# How does an antibody Fv engage an Actinomycetes response regulator?

The target is a response regulator transcription factor from Actinomycetes, perhaps shown here as a single domain. The binder is an antibody Fv, with heavy chain HC and light chain LC. Every structure and binding outcome below comes from computation, not from an experiment. Residues are numbered sequentially along each chain.

Target sequence: IAEFARRRPAPDPAQATGLLTPRERDIVRLLAEGMSNSEIAAALHVEQSTVKSHLGRAMTKLGTRDRVQTVVWAYRTGVAGGA

Starting design: VH: QVQLVQSGAEVKKPGASVKVSCKASGYTFTDSLISWVRQAPGQGIEWMGWIIIKYNNYNYAQKVQGRVTMTTDRSTSTAYMDLRSLRSDDTAVYYCARGRETEDDGFYTIDTMDVWGQGTTVTVSS VL: DVVMTQSPLSLPVTLGQPASISCRSSQSVLNDFDTNFLNWFQQRPGQSPRRLIYKASNRASGVPDRFSGSGSGTDFTLKISRVEAEDVGFYYCMQDKYDPYTFGGGTKVEIK

Predicted structure:
């Protein structure tokens, strides 16, 4: 039986909610739904390069390094998975 | 010239707190991240956390979670690391290091430790 | 935690000869945008660390071109093409992809 290491506490949701612009939040939410950059671009009626740019800026604000880390952040903070 | 100048050496007793300062110059302080690391005598380097100054977003290493607070004062371009409930195994040289946002082909990443302060020796002894 | 394993731990070298230091991570530090979050630092005796290499292969500003970094994913190498007396000290790799950021145990470079 493996003992699971305790995970780090989630970031402060109030601080996290204020970091992202509306477009960045939209992109992170769609990312968390499993959408690719091309699918997000189609849904928002922008180019894929625009999605990549917004996602990169969001990630620097969050201190995340890849899509998976950004999705995990989004669920831990309630940016994704909620109403 | 980019420079980080840290506060002087501290000697503390177990149970006390220490606040190390890191004054930045030669660049726009708010466009940066400050990481804090420490190096115990004869040991490797241990990351303690970072603060992204522009967004006041911080992340602390689990080992020091609950004992550390990282703050900034934008008016003096200074970052602070406050470590509480000191133990003898907190004896180390503490460093601040600058990071900043970089862009490569339209994609932004954050570079975490490009310039380091001179170090602050903190000794915790009875 | 991502474990960073350096080898060798001690590296005696002859002036003017090449030196090579290996760093292996327990998890890939390459992200889905093809960036390797792997850095190399030099710590000369009595000094604070200095960054040599970032993103696996990019030389930091002011670092001599005798230093180069290579590798991807989990296996990385720092090379010094011709060792000079000023290169004595400790060398550390560091990954900054995963929390906590972690350093290798260091490699002591010294002139034999």
């Amino acid at each position: 039986i493996a003992e699971f290491a305790r995970r780090r506490p989630a970031p402060d949701p109030a601080q996290a909610t204020g970091l992202l612009t509306p477009r960045e939040r939209d992109i992170v939410r769609l990312l968390a739904e499993g959408m690719s950059n091309s699918e997000i671009a189609a849904a928002l009626h922008v180019e894929q390069s625009t999605v990549k740019s917004h996602l990169g800026r969001a990630m620097t604000k969050l201190g995340t390094r890849d899509r998976v880390q950004t999705v995990v952040w989004a669920y831990r903070t309630g940016v994704a998975g909620g109403a | 010239q980019v420079q980080l100048v840290q506060s002087g050496a501290e000697v503390k007793k177990p149970g006390a707190s220490v606040k190390v300062s890191c004054k930045a110059s030669g660049y726009t302080f708010t466009d940066s991240l400050i990481s804090w690391v420490r190096q115990a005598p004869g040991q490797g380097i241990e990351w303690m956390g970072w603060i992204i100054i522009k967004y006041n977003n911080y992340n602390y290493a689990q080992k020091v979670q609950g004992r550390v607070t990282m703050t900034t004062d934008r008016s003096t371009s200074t970052a602070y690391m406050d470590l509480r409930s000191l133990r003898s195994d907190d004896t180390a040289v503490y460093y601040c290091a600058r990071g900043r946002e970089t862009e490569d082909d339209g994609f932004y990443t954050i570079d975490t430790m490009d310039v380091w302060g001179q170090g602050t020796t903190v000794t915790v002894s009875s | 935690d991502v474990v960073m394993t350096q080898s060798p731990l001690s590296l005696p070298v002859t002036l003017g000869q090449p030196a090579s230091i290996s760093c292996r991570s327990s998890q890939s530090v390459l992200n889905d945008f093809d960036t390797n979050f792997l850095n190399w630092f030099q710590q000369r005796p009595g000094q604070s660390p200095r960054r040599l290499i970032y993103k696996a292969s990019n030389r930091a500003s002011g670092v001599p071109d005798r230093f180069s970094g290579s590798g991807s994913g989990t296996d990385f190498t720092l090379k010094i093409s011709r060792v000079e007396a000023e290169d004595v000290g400790f060398y550390y790799c560091m990954q900054d992809k995963y929390d906590p950021y972690t350093f290798g145990g260091g490699t002591k470079v010294e002139i034999k």

How does the starting design sit? In the model, both chains share one patch of the target. HC Trp50 and Tyr55 cover Gly63, Leu19 and Lys61, while HC Asn57 hydrogen-bonds to the backbone of Lys61. HC Phe107 rests on Lys52 and Gly56, beside HC Tyr108 on Arg57. LC Phe33 fills in against Lys52, Leu55 and Met59. Charge pairs complete the edge: LC Asp96 with target Arg65, and LC Lys97 with target Asp66.

## Step 1: HC Phe107Leu

What happens when the aromatic ring at HC 107, in CDR-H3, becomes a smaller aliphatic side chain?

Prediction: affinity is essentially unchanged, and the working design stays as it was. Phe107 packs against target Lys52 and Gly56; Leu107 keeps Lys52 but loses Gly56. Both side chains are hydrophobic, which may be why the mutation costs little.

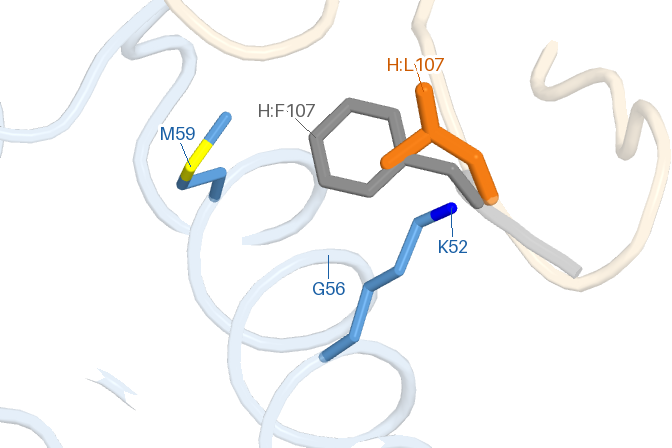
Close-up of HC Phe107Leu near target Lys52, Gly56 and Met59, with the old side chain gray, the new one orange and the target's residues blue. Only one of the repeated predictions is pictured each time, with dashes for its possible hydrogen bonds; the text goes by what most predictions agree on, which may be fewer bonds.

## Step 2: HC Tyr108Pro

Can proline replace the tyrosine next door, which packs on target Arg57 and hydrogen-bonds to it?

Prediction: the mutation outperforms the working design in silico and is carried forward. Pro108 gives up the hydrogen bond but still packs on Arg57 and adds Gly56. HC Glu101 also loses its hydrogen bond to Thr60. The contacts alone do not settle why the exchange pays; a compact nonpolar residue may simply suit this spot.

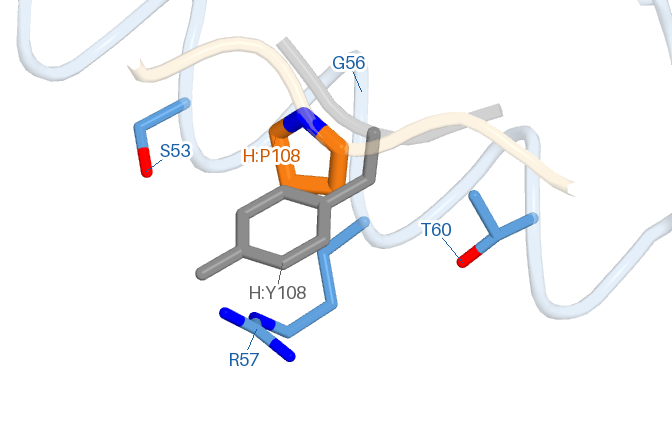
Close-up of HC Tyr108Pro near target Ser53, Gly56, Arg57 and Thr60.

## Step 3: LC Phe37Gln

LC Phe37, in CDR-L1, lies against target Arg65. Would a polar amide serve there?

Prediction: binding is strongly impaired, so Phe37 stays. The variant has no reliably modelled placement, and its new contacts cannot be read. A likely factor is the loss of the aromatic surface that packs on Arg65.

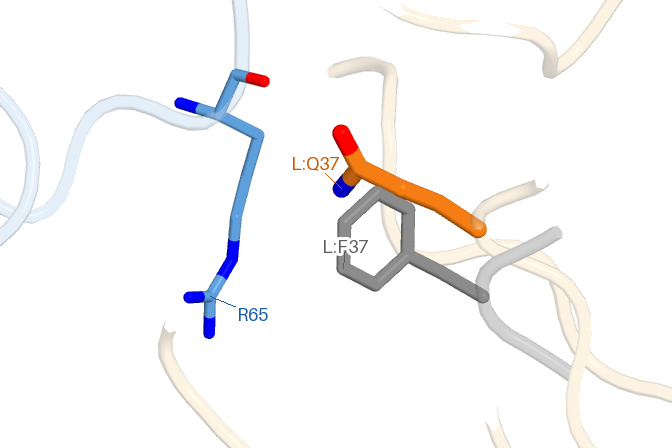
Close-up of LC Phe37Gln near target Arg65.

## Step 4: HC Asn56Thr

HC Asn56, in CDR-H2, has only a marginal contact with target Gln15. Does threonine change anything?

Prediction: affinity holds level, and the working design is kept. Thr56 touches Gln15 just as lightly. Elsewhere, LC Lys97 no longer packs on Asp66, with no clear effect on the ranking. A side chain that contributes so little probably leaves little to lose.

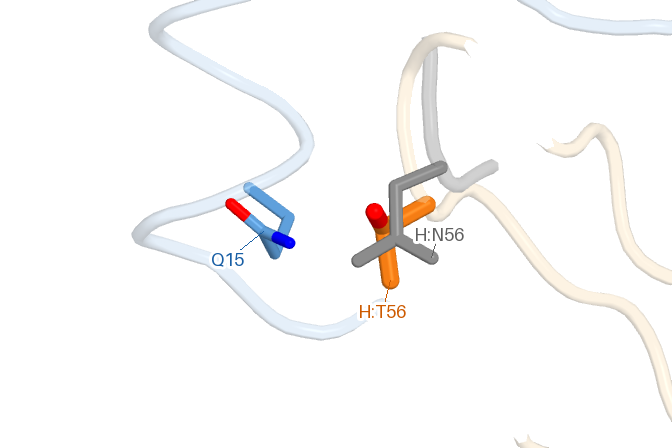
Close-up of HC Asn56Thr near target Gln15.

## Step 5: LC Lys97Pro

LC Lys97, in CDR-L3, packs on target Arg65 and Asp66, forms a salt bridge with Asp66, and uses its backbone to hydrogen-bond to Gln69. What if it becomes proline?

Prediction: the mutation is expected to reduce affinity severely, and it is dropped. The model offers no dependable pose for the variant. Proline has no positive charge to pair with Asp66, which plausibly explains much of the loss.

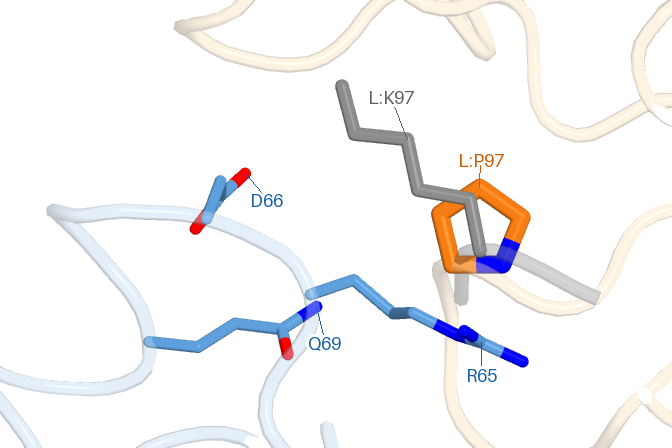
Close-up of LC Lys97Pro near target Arg65, Asp66 and Gln69.

## Step 6: HC Trp50Phe/Glu103Trp and LC Asn31Gln/Lys97Glu

Four mutations arrive together. HC Trp50 packs on target Gly63, LC Asn31 hydrogen-bonds to the backbone of Arg65, LC Lys97 pairs with Asp66, and HC Glu103 has no steady contact. Can the set be tolerated?

Prediction: it underperforms the working design by a wide margin and is not adopted. No trustworthy placement emerges, and the individual contributions cannot be separated. Lys97Glu is a plausible contributor, since it would set a negative charge near the negative Asp66.

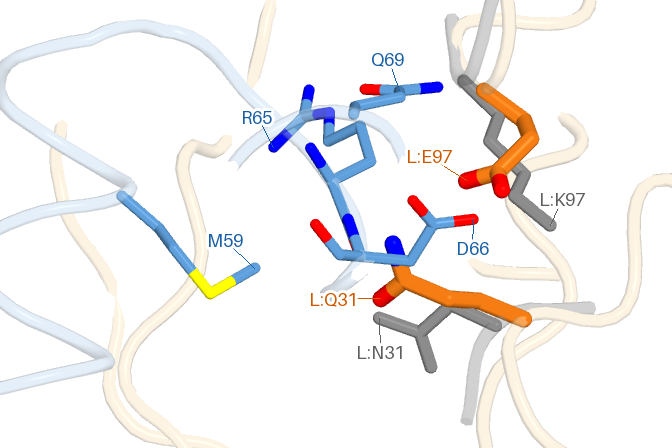
Close-up of LC Lys97Glu and Asn31Gln, with the variant laid onto the earlier design's pose, near target Met59, Arg65, Asp66 and Gln69.

## Step 7: HC Thr112Val

HC Thr112, late in CDR-H3, only grazes target Arg65. Does swapping its hydroxyl for a methyl group matter?

Prediction: no meaningful change in affinity, so the working design stands. Val112 grazes Arg65 in the same way. The two side chains are similar in size, which fits the flat result.

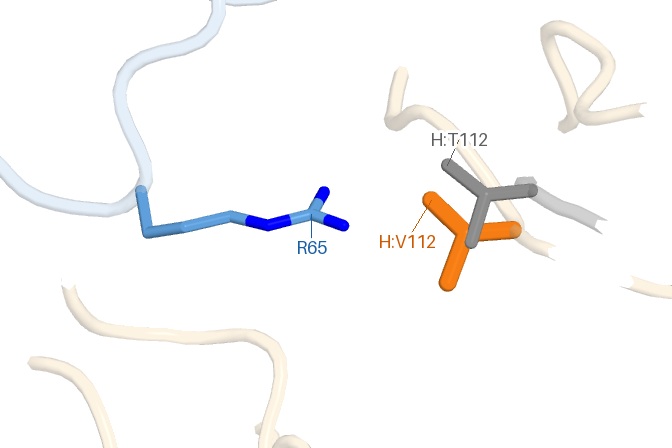
Close-up of HC Thr112Val near target Arg65.

## Step 8: LC Tyr101Ser

LC Tyr101, in CDR-L3, makes slight contacts with target Gly63 and Arg65. Is its bulk dispensable?

Prediction: affinity falls, and Tyr101 is retained. Ser101 has no steady target contact. Around it, LC Asp99 gains a salt bridge with Arg65 as LC Asp96 loses its own, HC Ile110 loses its backbone hydrogen bond to Arg65, and HC Glu101 gains packing on Thr60. The small serine may support the surrounding loops less well than tyrosine.

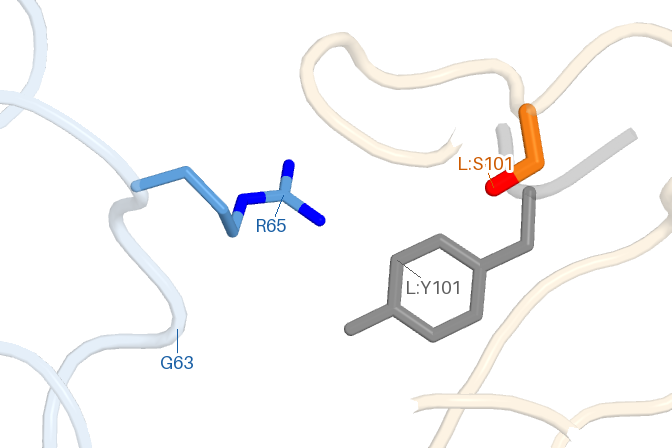
Close-up of LC Tyr101Ser near target Gly63 and Arg65.

## Step 9: HC Thr109Ile/Thr112Asn and LC Asp96Phe/Lys97Arg

Here two peripheral HC threonines change along with two LC residues that form salt bridges, Asp96 with target Arg65 and Lys97 with target Asp66. How does the group fare?

Prediction: the combination is expected to impair binding, and the working design remains. Arg97 keeps the salt bridge with Asp66, but Phe96 cannot keep the one with Arg65, and Asn112 loses its slight contact there. HC Ile110 also loses its backbone hydrogen bond to Arg65. New contacts from HC Asn57, Glu101 and Phe107 do not make up the difference. The lost charge pair is a reasonable suspect, though no single mutation is isolated.

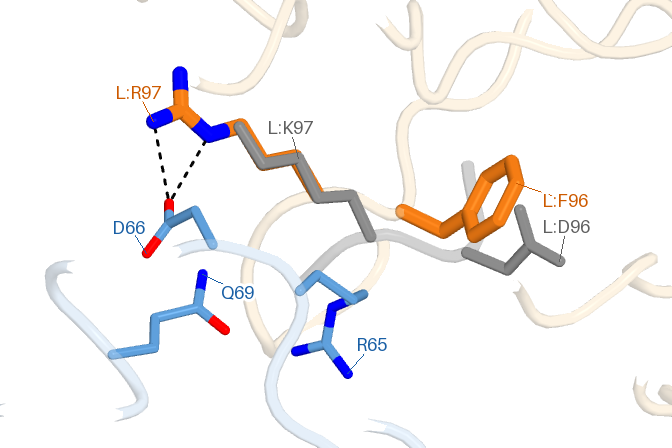
Close-up of LC Lys97Arg and Asp96Phe near target Arg65, Asp66 and Gln69.

## Step 10: LC Asp32Tyr

In the working design, LC Asp32 packs on target Arg67, forms a salt bridge with it and hydrogen-bonds to its backbone. Can tyrosine stand in?

Prediction: affinity is much lower, and Asp32 stays. The variant's pose is too uncertain to interpret. Tyrosine lacks the negative charge that pairs with Arg67, a likely part of the penalty.

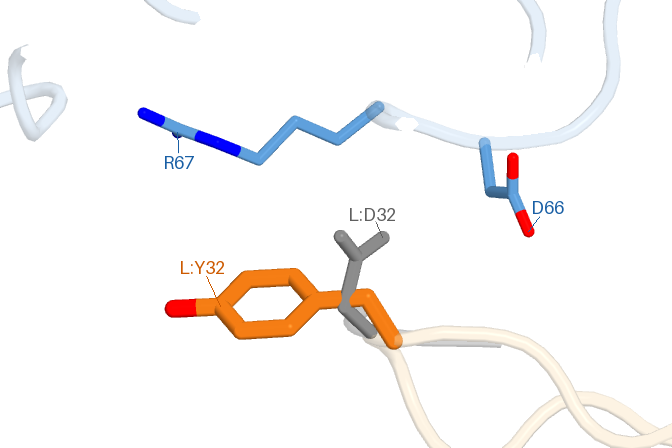
Close-up of LC Asp32Tyr near target Asp66 and Arg67.

## Step 11: HC Asn57Ile

The side chain of HC Asn57, in CDR-H2, hydrogen-bonds to the backbone of target Lys61. What does a purely hydrophobic replacement do?

Prediction: binding suffers a large loss, and the mutation is rejected. Again the model settles on no clear pose. Isoleucine's side chain cannot form hydrogen bonds, so the link to Lys61 has no substitute.

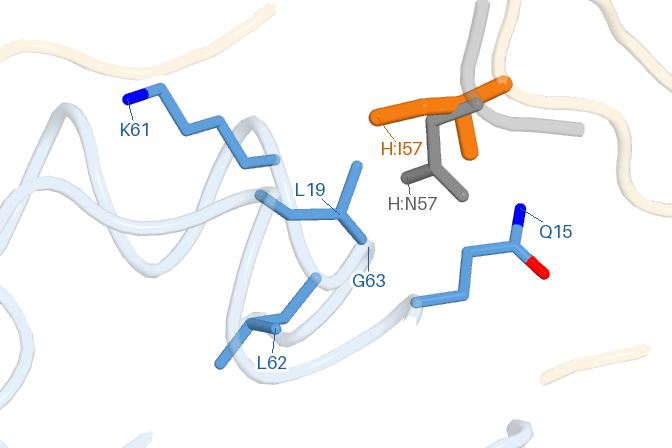
Close-up of HC Asn57Ile near target Gln15, Leu19, Lys61, Leu62 and Gly63.

## Step 12: HC Asn57Tyr

Would a large aromatic residue do better at the same position?

Prediction: it is also expected to reduce affinity, though less drastically than isoleucine, and Asn57 remains. Tyr57 packs on target Pro11 and Leu19, but the hydrogen bond to Lys61 is gone. The new packing apparently does not repay that loss.

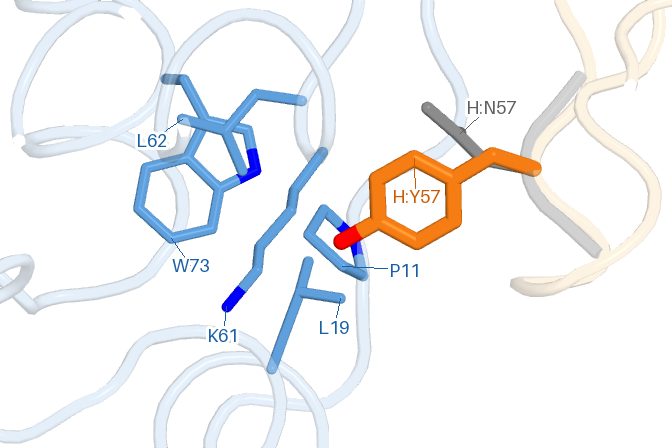
Close-up of HC Asn57Tyr, with the old binder laid onto the new pose, near target Pro11, Leu19, Lys61, Leu62 and Trp73.

## Step 13: HC Asn56Gln

Does lengthening the amide at HC 56 help it reach the target?

Prediction: affinity is about level, with no change to the working design. Gln56 loses even the faint contact with Gln15, while neighbouring HC Asn57 gains a hydrogen bond to the backbone of Leu62. As with threonine, this position seems to have little influence.

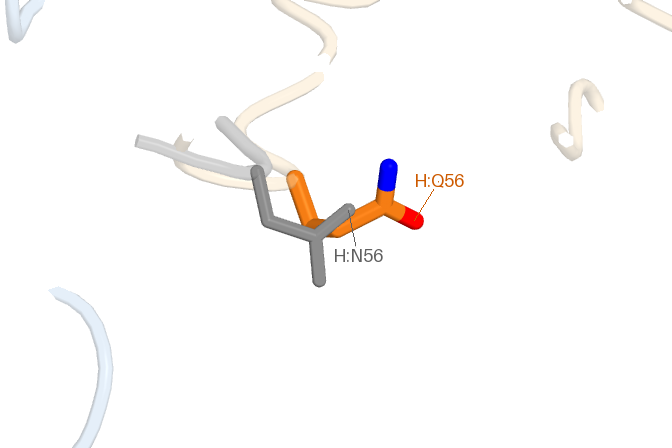
Close-up of HC Asn56Gln, with no target residue close enough to be drawn.

## Step 14: HC Phe107Leu

This mutation was neutral beside Tyr108. What does it do now that Pro108 is its neighbour?

Prediction: this time it improves binding, and Leu107 joins the working design. Leucine retains packing on both target Lys52 and Gly56, whereas in the earlier setting it lost Gly56. The compact pair of Leu107 and Pro108 may fit together better, but the contacts do not prove it.

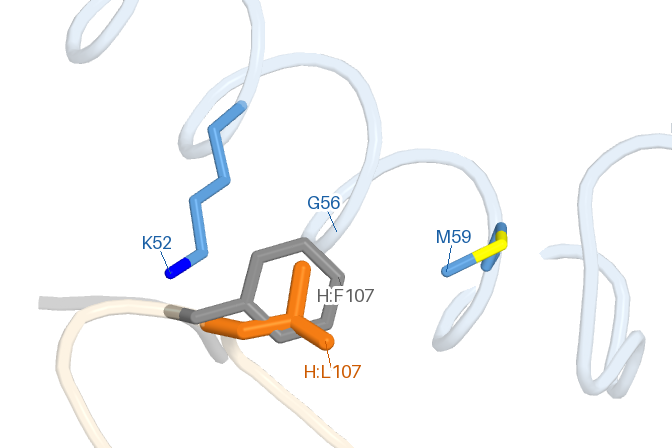
Close-up of HC Phe107Leu near target Lys52, Gly56 and Met59.

## Step 15: HC Leu33Gln/Thr112Phe and LC Thr35Ile/Ala60Asp

Of these four positions, only HC 112 touches the target, and only slightly. What does the set achieve?

Prediction: affinity rises, and all four mutations are carried forward. Phe112 now packs on target Arg65, while the other three make no steady contact. HC Asp105 gains a salt bridge with Lys52, and HC Leu107 adds packing on Met59. Phe112's larger aromatic surface may help, but the gain belongs to the set.

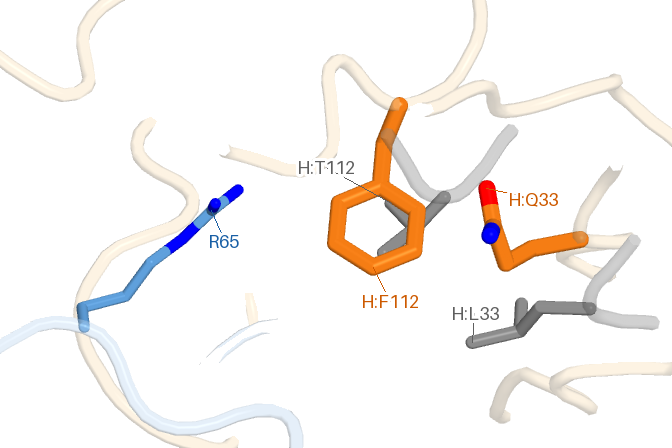
Close-up of HC Thr112Phe and Leu33Gln near target Arg65.

## Which design comes out on top?

The design from step 15 is the overall best, with a predicted affinity far above the start. Its modelled interface carries moderate confidence.

Final design: VH: QVQLVQSGAEVKKPGASVKVSCKASGYTFTDSQISWVRQAPGQGIEWMGWIIIKYNNYNYAQKVQGRVTMTTDRSTSTAYMDLRSLRSDDTAVYYCARGRETEDDGLPTIDFMDVWGQGTTVTVSS VL: DVVMTQSPLSLPVTLGQPASISCRSSQSVLNDFDINFLNWFQQRPGQSPRRLIYKASNRDSGVPDRFSGSGSGTDFTLKISRVEAEDVGFYYCMQDKYDPYTFGGGTKVEIK

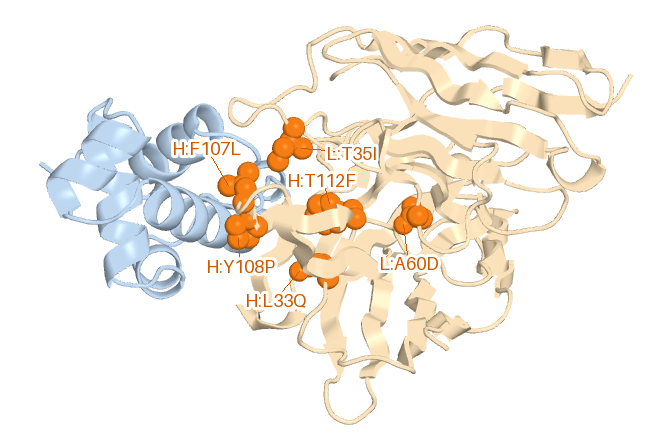
The whole final complex, with the target pale blue, the binder pale orange and the side chains that differ from the start shown as orange spheres.

## What does this target want from a binder?

The predictions favor matching its charges. Target Arg65 and Arg67 call for acids, supplied by LC Asp96 and Asp32, and target Asp66 calls for a positive residue at LC 97. Avoid proline there; glutamate also looks unwise, though it was tried only within a group. Arginine keeps the salt bridge, but its own effect is unresolved.

Around Lys52, Gly56 and Arg57, compact nonpolar residues at HC 107 and 108 are favored, with leucine's benefit appearing only beside proline. Aromatic surface suits Arg65: keep LC Phe37 rather than glutamine, and consider HC Phe112, whose separate value is untested. LC Tyr101 also merits keeping over serine.

HC 57 wants asparagine, whose side chain reaches the backbone of Lys61; isoleucine and tyrosine both fare worse. HC 56 is permissive, so effort is better spent elsewhere.